Side-chain swaps in an antibody Fv against a DUF402 domain-containing protein

The target is a DUF402 domain-containing protein from Streptomycetaceae: MPSSDAPRWLRPLGPGVRTLPAGEWWDAVRVPLATGLSILEHLGPRTGAVIEDGYGGSGILYWLVPPGEAVDWHLPPAQILGPGSHVAIPPRHRTYAPGLHWRVPPTRTRHWTDPAGLHAALRATLS

Starting Fv, with heavy (HC) and light (LC) chains each numbered sequentially: VH: QVQLVQSGAEVKKPGASVKVSCKASGYTFTDFVINWVRQAPRQGLEWMGMINPEIGVTRYAQKFKDRVTMTRDTSTSTVYMELSSLRSEDTAVYYCAREAIEDGGGSVIAYWGQGTLVTVSS VL: DIVMTQTPLSLSVTPGQPASISCRSSESLVDNIGINLLYWYLHKPGQPPQLLIYLASDRGSGVPDRFSGSGSGTDFTLKISRVEAEDVGVYYCMQSLSASYTFGGGTKVEIK

Backbone model:
Amino acid sequence: MPSSDAPRWLRPLGPGVRTLPAGEWWDAVRVPLATGLSILEHLGPRTGAVIEDGYGGSGILYWLVPPGEAVDWHLPPAQILGPGSHVAIPPRHRTYAPGLHWRVPPTRTRHWTDPAGLHAALRATLS
Amino acid sequence: QVQLVQSGAEVKKPGASVKVSCKASGYTFTDFVINWVRQAPRQGLEWMGMINPEIGVTRYAQKFKDRVTMTRDTSTSTVYMELSSLRSEDTAVYYCAREAIEDGGGSVIAYWGQGTLVTVSS
Amino acid sequence: DIVMTQTPLSLSVTPGQPASISCRSSESLVDNIGINLLYWYLHKPGQPPQLLIYLASDRGSGVPDRFSGSGSGTDFTLKISRVEAEDVGVYYCMQSLSASYTFGGGTKVEIK
């Protein structure tokens, strides 16, 4: 299948990882893996794209959200990555461990997670 | 060859608005952010804001956020910056400039238009 | 906003001599992955500004190697090893760490 269902910002690349700036197409919410797995259970099918970065069973999850929507969030251990930050982006086909991969791959219409939904899942998980 | 061609010089009275255009060529218009930067006479460079032309997301410097509007027309590969309620201190050369992220987000402001002089006088 | 302070305000340099320009930021410019988000621009008379240095130390395309950038955190330096007549203009540092980009006040370089 061609990559026509991918977001425009995820242009076809070779097998390499590409580091892209936050604040233009998305901001990212970075959480430890254990917290992130609870967030995934909370969101279920409503989640947008999720990047996993991990080695040997430890790891980090990144949620993509619309730019500017999470800027005032203060929910440690979640870290908000906006303008001035960068995120390593796996190639579209990299959907399995180990290392950097798409835990939940993006589509053209489903790459952001709804900010209100993600915020609620974070609050529920961290309480 | 990335090229940004801006509209011509303008003379405005205080209280009016100005809308400067910036036509892009030589690349895929919707793939890159466009910034606006100005320079008043004997002053330094001042960032005004940016627009993502595919999704229409804008970000404005706090100083201008109540007076500036940035828009785009994807059919003509053109971005616009409109500044309202003009004052004499808004006399400046206004530049559009494209980011260069080809090397992993290296240069957020890299390819510049030729500039547009806006003069505000009574 | 992050305040960018340049020194000196102006330099008058004999051709062939070195020049050094300082830029200090009110906050660290180090991003989430350890990169310094600091840039240098040259604004020559009659031309739009041009990029010289990105990410504190990387030269832009076509920029001569007599230009070098260094520093980290809050303290950055642009050096010109041998100033030439074409280097005349105003030099600006800029930061992209915050959502609102800010420039330094500029350093005017002239030939004696």
């Amino acid at each position: 299948m061609p990559s026509s269902d991918a977001p425009r910002w995820l242009r076809p690349l070779g097998p390499g990882v590409r580091t892209l700036p936050a604040g233009e197409w998305w901001d990212a919410v970075r959480v430890p893996l254990a917290t992130g797995l609870s967030i995934l259970e909370h969101l279920g099918p409503r989640t947008g794209a999720v990047i996993e970065d991990g080695y040997g069973g430890s790891g980090i999850l990144y949620w993509l959200v619309p730019p500017g929507e999470a800027v005032d969030w203060h929910l440690p251990p979640a870290q908000i990555l906006g303008p001035g930050s960068h995120v390593a982006i796996p190639p579209r086909h990299r959907t399995y461990a180990p290392g950097l991969h798409w835990r939940v791959p993006p589509t053209r219409t489903r790459h952001w997670t709804d900010p209100a939904g993600l915020h609620a899942a974070l609050r529920a998980t961290l309480s | 060859q990335v090229q940004l061609v801006q509209s011509g010089a303008e003379v405005k009275k205080p209280g009016a608005s100005v809308k400067v255009s910036c036509k892009a060529s030589g690349y895929t218009f919707t793939d890159f952010v466009i910034n606006w930067v100005r320079q008043a006479p004997r002053q330094g460079l001042e960032w005004m804001g940016m627009i993502n032309p595919e999704i229409g997301v804008t970000r404005y410097a706090q100083k201008f956020k109540d007076r500036v509007t940035m828009t785009r027309d994807t059919s003509t590969s053109t971005v616009y910056m409109e500044l309202s309620s003009l004052r004499s201190e808004d006399t400046a050369v206004y530049y559009c400039a494209r980011e260069a992220i080809e090397d992993g987000g290296g240069s957020v402001i890299a390819y510049w238009g030729q500039g547009t002089l806006v003069t505000v006088s009574s | 906003d992050i305040v960018m302070t340049q020194t000196p305000l102006s330099l008058s340099v004999t051709p062939g001599q070195p020049a050094s320009i300082s830029c200090r930021s009110s906050e660290s410019l180090v991003d989430n992955i350890g990169i310094n988000l600091l840039y240098w621009y040259l604004h020559k008379p009659g031309q739009p500004p041009q990029l010289l240095i990105y990410l504190a130390s990387d030269r832009g395309s076509g920029v001569p190697d007599r230009f070098s950038g260094s520093g980290s955190g809050t303290d950055f330096t642009l050096k010109i090893s041998r100033v030439e007549a074409e280097d005349v203009g105003v030099y600006y540092c800029m930061q992209s760490l915050s959502a609102s980009y800010t420039f330094g006040g500029g350093t005017k370089v002239e030939i004696k």

All structures and binding effects described here are predicted by computation, and none is measured.

Round 1. Applied to the starting Fv, HC p.Asp31Ile/p.Asn52Ile is predicted to be highly detrimental to binding. In the baseline, HC Asp31 forms a salt bridge with target Arg11, while HC Asn52 hydrogen-bonds to the backbone of target Glu24 and rests against Trp25. Isoleucine can make neither polar bond, which may explain why the variant cannot be placed reliably on the target.

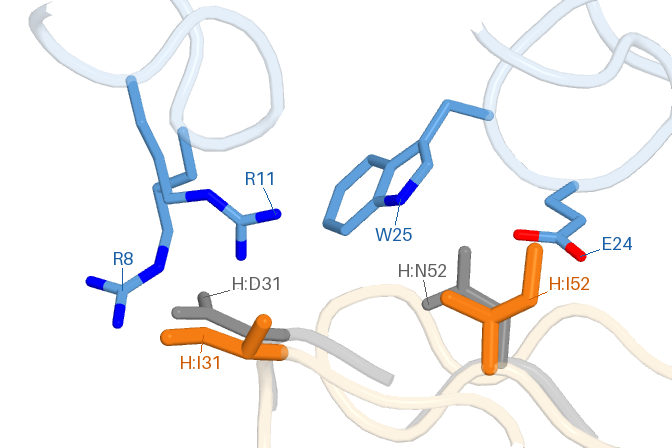
HC p.Asp31Ile/p.Asn52Ile, with old side chains gray, new ones orange, and target Arg8, Arg11, Glu24 and Trp25 blue. Each close-up shows one of several predicted models, with close polar atoms joined by dashes; the text counts only contacts that most of the models share.

Round 2. The HC p.Asp31Trp/p.Glu54Trp variant shows poorer predicted binding. The swaps remove two salt bridges, from HC Asp31 to target Arg11 and from HC Glu54 to target Arg8. The variant's position is uncertain, but bulky neutral rings probably suit these arginines less well than carboxylates do. The starting Fv remains the baseline.

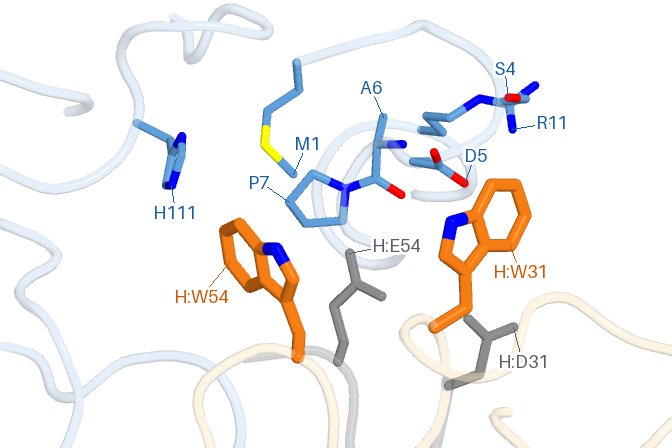
HC p.Asp31Trp/p.Glu54Trp with target residues including Asp5, Pro7, Arg11 and His111.

Round 3. After HC p.Val57Tyr/p.Glu99Ile, the predicted affinity is much higher, and this variant becomes the baseline. HC Tyr57 in CDR-H2 keeps valine's contact with target Pro67 and extends to Gly68. HC Ile99 makes no lasting contact but removes a negative charge close to target Glu24. Broader packing and relief of repulsion could both contribute. Elsewhere, LC Ile33 reaches target His86, and HC Asp31 loses its bridge to target Arg11.

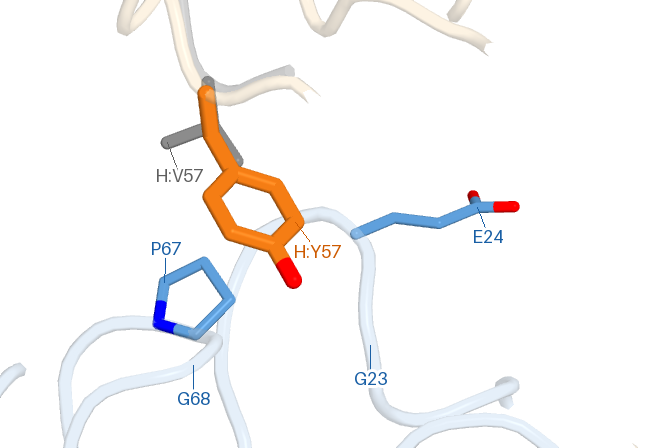
HC p.Val57Tyr with target Gly23, Glu24, Pro67 and Gly68.

Round 4. For this binder, HC p.Phe32Ile/p.Arg59Ile is expected to hinder binding severely. HC Phe32 only grazes target Trp25, whereas HC Arg59 hydrogen-bonds to the backbone of target Gly23 and lies against Pro83. No dependable model of the complex emerges. Losing the arginine's contacts is a plausible cause, although the two swaps are not separated.

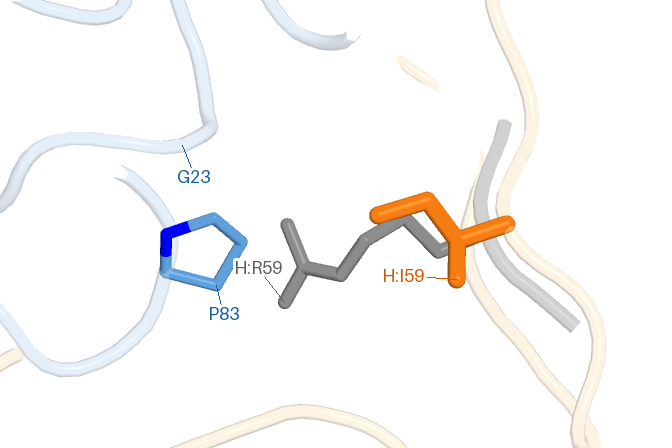
HC p.Arg59Ile with target Gly23 and Pro83.

Round 5. Engineered into the baseline, HC p.Arg59Gly/LC p.Ser96Ile greatly loosens predicted binding. Glycine has no side chain to reach target Gly23 or Pro83, and isoleucine adds bulk where LC Ser96 just brushes target Gly84. The binding geometry is again unresolved, consistent with a need for HC Arg59, though the LC swap may also contribute.

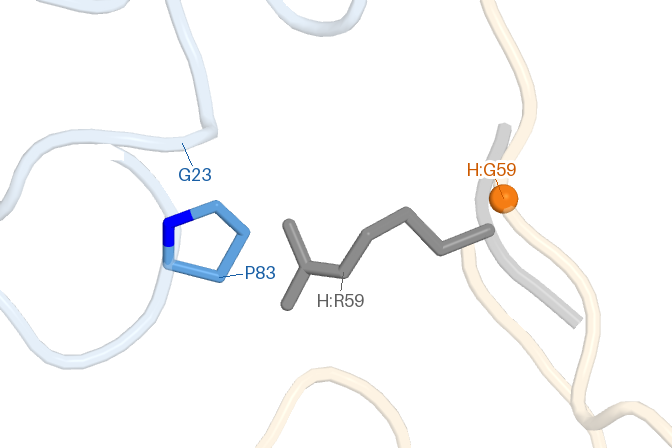
HC p.Arg59Gly with target Gly23 and Pro83.

Round 6. Variant LC p.Leu37Phe/p.Ser96Thr behaves as a severely compromised binder in the model. LC Leu37 sits against target Gly84 and His86, while phenylalanine meets Thr19 and His86. The faint contact at LC position 96 moves from target Gly84 to His86. The Fv shifts, gaining contacts that include a hydrogen bond from LC Tyr101 to target Glu24, but losing packing at target Gly68 and Ser85. The larger side chains may not fit the original arrangement.

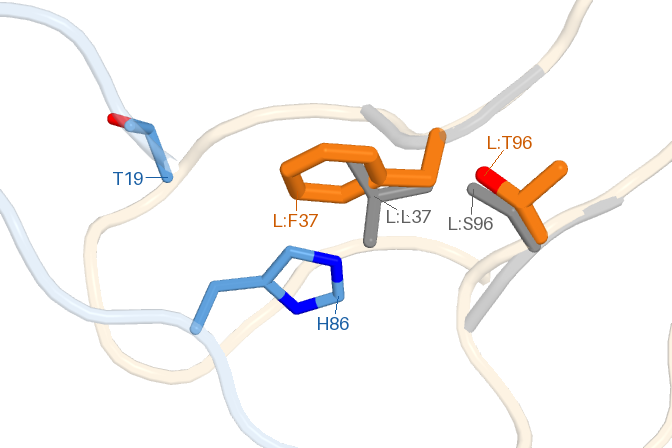
LC p.Leu37Phe/p.Ser96Thr with target Thr19 and His86.

Round 7. Applied to this binder, HC p.Arg59Trp/LC p.Asn32His is predicted to be strongly detrimental. In the baseline, HC Arg59 bonds to the backbone of target Gly23, and LC Asn32 bonds to that of target His86 while touching Ser85. The variant has no well-defined placement. Both new rings can donate hydrogen bonds, but their reach and geometry probably differ too much from the originals.

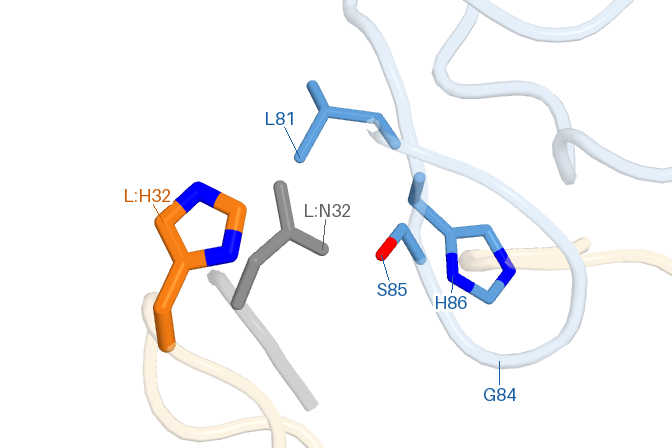
LC p.Asn32His with target Leu81, Gly84, Ser85 and His86.

Round 8. The LC p.Asp31Leu/p.Tyr101Thr variant shows much poorer computed binding. LC Leu31 still touches target His86 but cannot make aspartate's hydrogen bond, and LC Thr101 loses tyrosine's marginal contact with target Glu24. As the Fv moves, LC Asn32 releases target Ser85 and the His86 backbone, and HC Tyr57 leaves target Gly68. Nonpolar contact seems a poor substitute for this polar network.

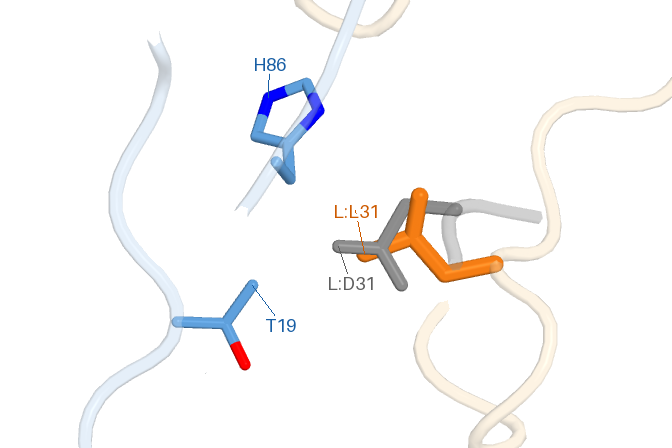
LC p.Asp31Leu with target Thr19 and His86.

Round 9. After HC p.Phe32Tyr/p.Ile101Tyr, the modelled affinity is higher, and both swaps are carried forward. HC Ile101 in CDR-H3 has no stable partner, whereas tyrosine lies against target Leu13 and hydrogen-bonds to Glu24 and Trp25. HC position 32 loses its slight contact with target Trp25, and LC Ile35 gains one with target His86. The longer, polar-tipped HC Tyr101 offers a likely explanation, but is not tested alone.

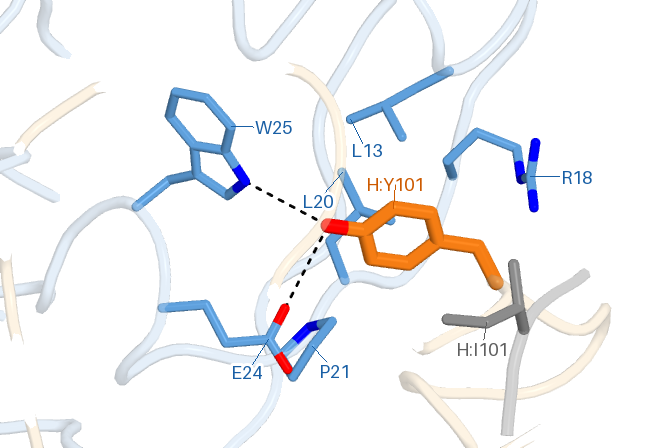
HC p.Ile101Tyr with target Leu13, Arg18, Leu20, Pro21, Glu24 and Trp25.

Round 10. For this binder, HC p.Asp31Phe/p.Gly106Leu is predicted to be roughly binding-neutral, and the baseline stands. HC Asp31 now forms a salt bridge with target Arg8 and touches Pro12, while phenylalanine merely skims Arg8 and Trp25. HC Leu106 packs against target His86, which glycine hardly reaches, and HC Gly104 gains a main-chain hydrogen bond with target Thr19. These gains may offset the lost charge pair.

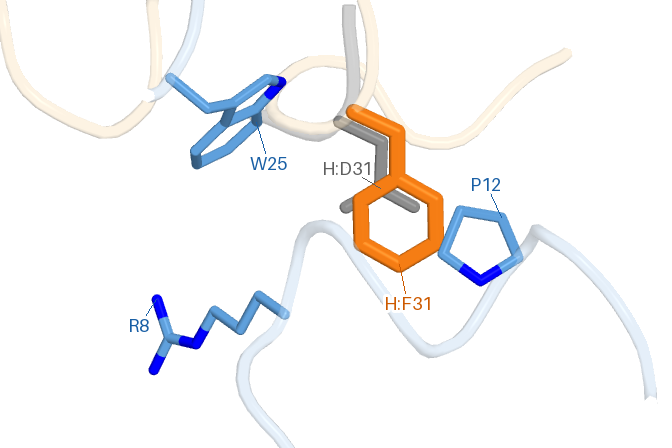
HC p.Asp31Phe with target Arg8, Pro12 and Trp25.

Round 11. Engineered into the baseline, LC p.Asp31Asn/p.Ser96Thr approximately preserves predicted binding and is not retained. LC Asn31 keeps the hydrogen bond to target His86 and adds one to the Gly84 backbone, suggesting that charge is dispensable here. LC Thr96, like serine, scarcely meets target Gly84. Its tolerance here points toward LC Phe37 as the difficulty in round 6. New contacts from HC Tyr32 and Tyr101 to target Pro12 bring no evident benefit.

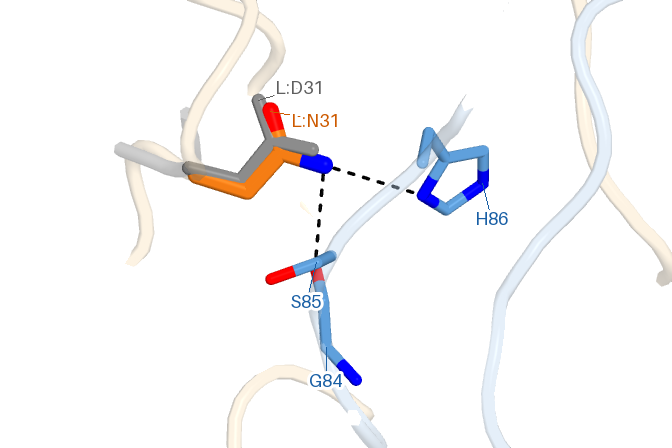
LC p.Asp31Asn with target Gly84, Ser85 and His86.

Round 12. Variant HC p.Arg59Tyr/LC p.Asp31Asn is modelled as a heavily compromised binder. LC Asn31 still bonds to target His86. HC Tyr59 maintains contact with target Pro83 but loses the bond to the Gly23 backbone, and new packing between HC Met50 and target Glu24 does not compensate. Because the LC swap is tolerated in round 11, removal of the arginine is the likely cause.

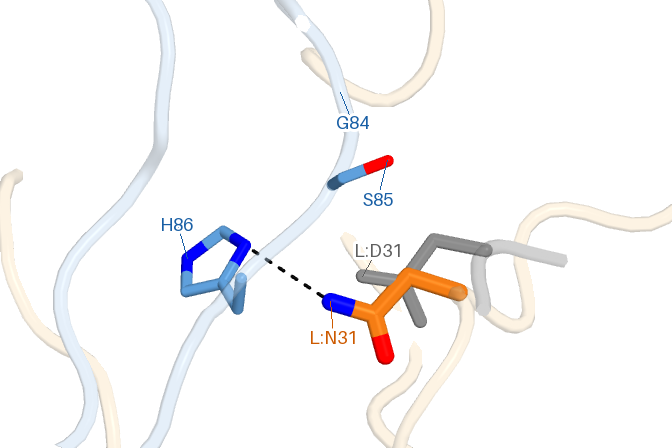
LC p.Asp31Asn with target Gly84, Ser85 and His86.

Round 13. Applied to this binder, HC p.Gly106Gln/p.Ser107Leu is predicted to be very detrimental. HC Gly106 lightly touches target Thr19, Pro21 and His86, and HC Ser107 hydrogen-bonds to target Glu24. Neither replacement holds a contact, and LC Ile35 parts from target His86. The lost hydroxyl and the added bulk may both unsettle this stretch of CDR-H3.

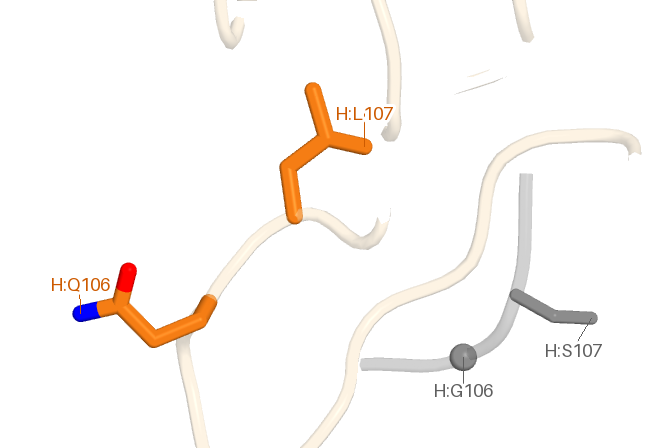
HC p.Gly106Gln/p.Ser107Leu, with no target residue near enough to be drawn.

Round 14. The HC p.Tyr57Leu/p.Ser107Asn variant shows far poorer predicted binding. The local contacts do not explain this: HC Leu57 keeps target Pro67 and adds Glu24, while HC Asn107 keeps the bond to target Glu24 and adds Pro21. HC Arg59 even gains a salt bridge to target Glu24. The cost may lie in CDR-L1, where LC Asp31 and Ile33 lose their hold on target His86 and LC Asn32 leaves target Ser85.

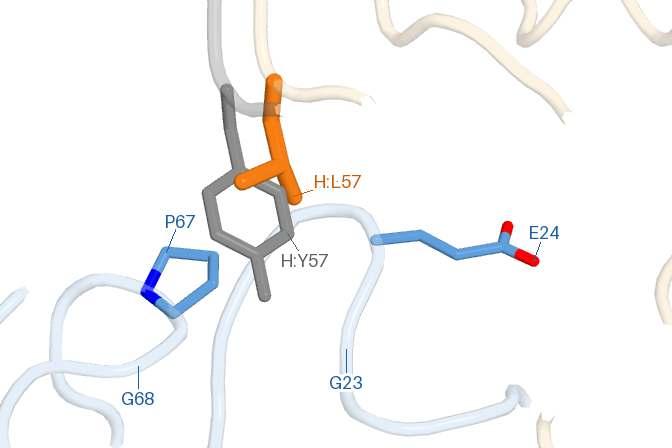
HC p.Tyr57Leu with target Gly23, Glu24, Pro67 and Gly68.

Round 15. After LC p.Asn32Lys/p.Ile33Ala, the computed affinity is lower. LC Lys32 gives up asparagine's contacts with target Ser85 and the His86 backbone, only brushing Gln79. LC Ala33 loses isoleucine's packing against target His86 and just reaches Thr19. Neighbouring LC Asp31, Ile35 and Leu37 also lose contacts, so a general loosening of CDR-L1 apparently outweighs some added HC packing.

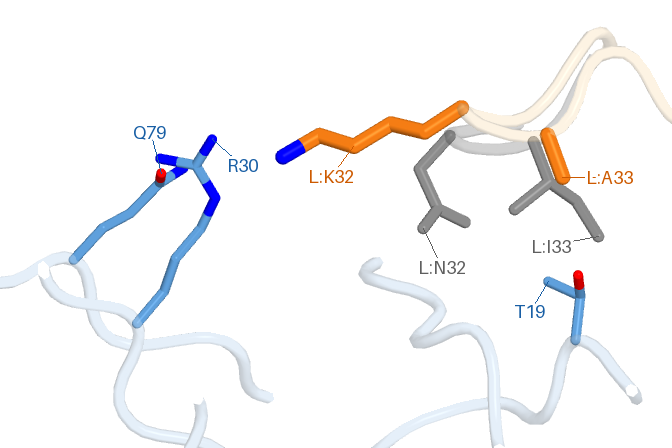
LC p.Asn32Lys/p.Ile33Ala with target Thr19, Arg30 and Gln79.

Round 16. For this binder, LC p.Ile35Leu/p.Leu97Ala is predicted to help binding, and the variant becomes the baseline. LC Leu35 rests against target His86 as isoleucine does, and LC Ala97 stays at the fringe of target Pro83 and Gly84. The contacts are essentially unchanged and do not account for the gain.

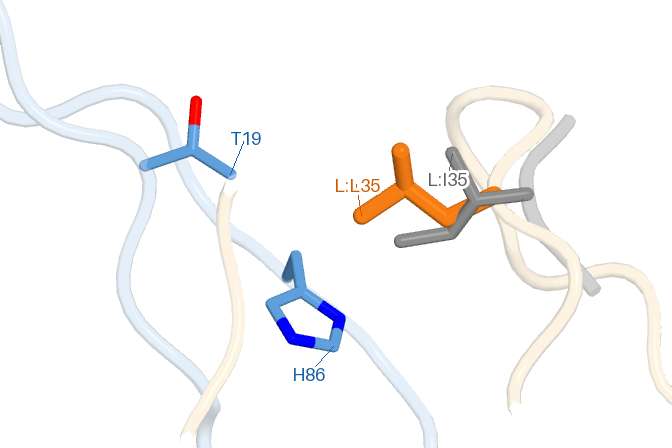
LC p.Ile35Leu with target Thr19 and His86.

Round 17. Engineered into the baseline, HC p.Glu102Val/LC p.Leu35Asn leaves predicted binding about the same and is not adopted. HC position 102 only grazes target Arg18 with either side chain, so no salt bridge is sacrificed. LC Asn35 loses leucine's packing against target His86, which suggests that this contact is not essential.

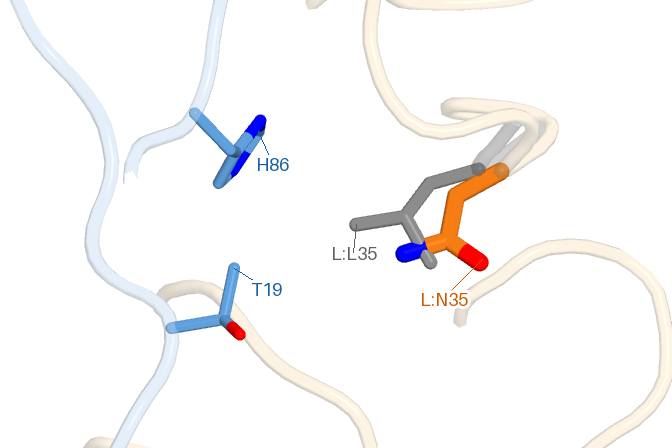
LC p.Leu35Asn with target Thr19 and His86.

The best design is the round 16 variant, which is predicted to bind far better than the starting Fv. It carries HC p.Phe32Tyr/p.Val57Tyr/p.Glu99Ile/p.Ile101Tyr and LC p.Ile35Leu/p.Leu97Ala.

Final sequence: VH: QVQLVQSGAEVKKPGASVKVSCKASGYTFTDYVINWVRQAPRQGLEWMGMINPEIGYTRYAQKFKDRVTMTRDTSTSTVYMELSSLRSEDTAVYYCARIAYEDGGGSVIAYWGQGTLVTVSS VL: DIVMTQTPLSLSVTPGQPASISCRSSESLVDNIGLNLLYWYLHKPGQPPQLLIYLASDRGSGVPDRFSGSGSGTDFTLKISRVEAEDVGVYYCMQSASASYTFGGGTKVEIK

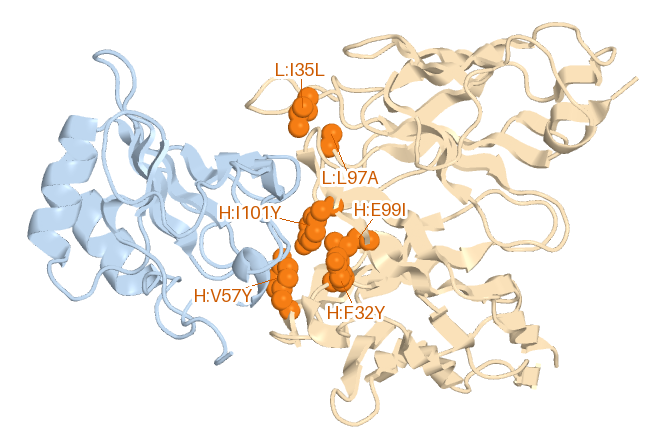
The final complex, with the target pale blue, the binder pale orange and side chains that differ from the start as orange spheres.

The predictions favor a binder that hydrogen-bonds to two target loops, Gly23 to Trp25 and Pro83 to the adjoining strand residue His86. At the first, they favor arginine at HC 59 and asparagine at HC 52 for backbone bonds, with a small hydroxyl side chain at HC 107. Every variant lacking HC Arg59 fares far worse, although each carries a second swap. At the second, they favor aspartate or asparagine at LC 31, asparagine at LC 32, and aliphatic packing from LC Ile33 and Leu37.

Around these anchors, the preferred designs place tyrosine at HC 57 against target Pro67, and at HC 101, where it finally contacts target Leu20 and bonds to Trp25. Acidic HC Asp31 and Glu54 pair with target Arg8, though the former appears replaceable in at least one combination. The predictions argue against a negative charge at HC 99 beside target Glu24, an aromatic ring at LC 37, and swaps that add packing at the expense of hydrogen bonds to target Gly23, Glu24 or His86.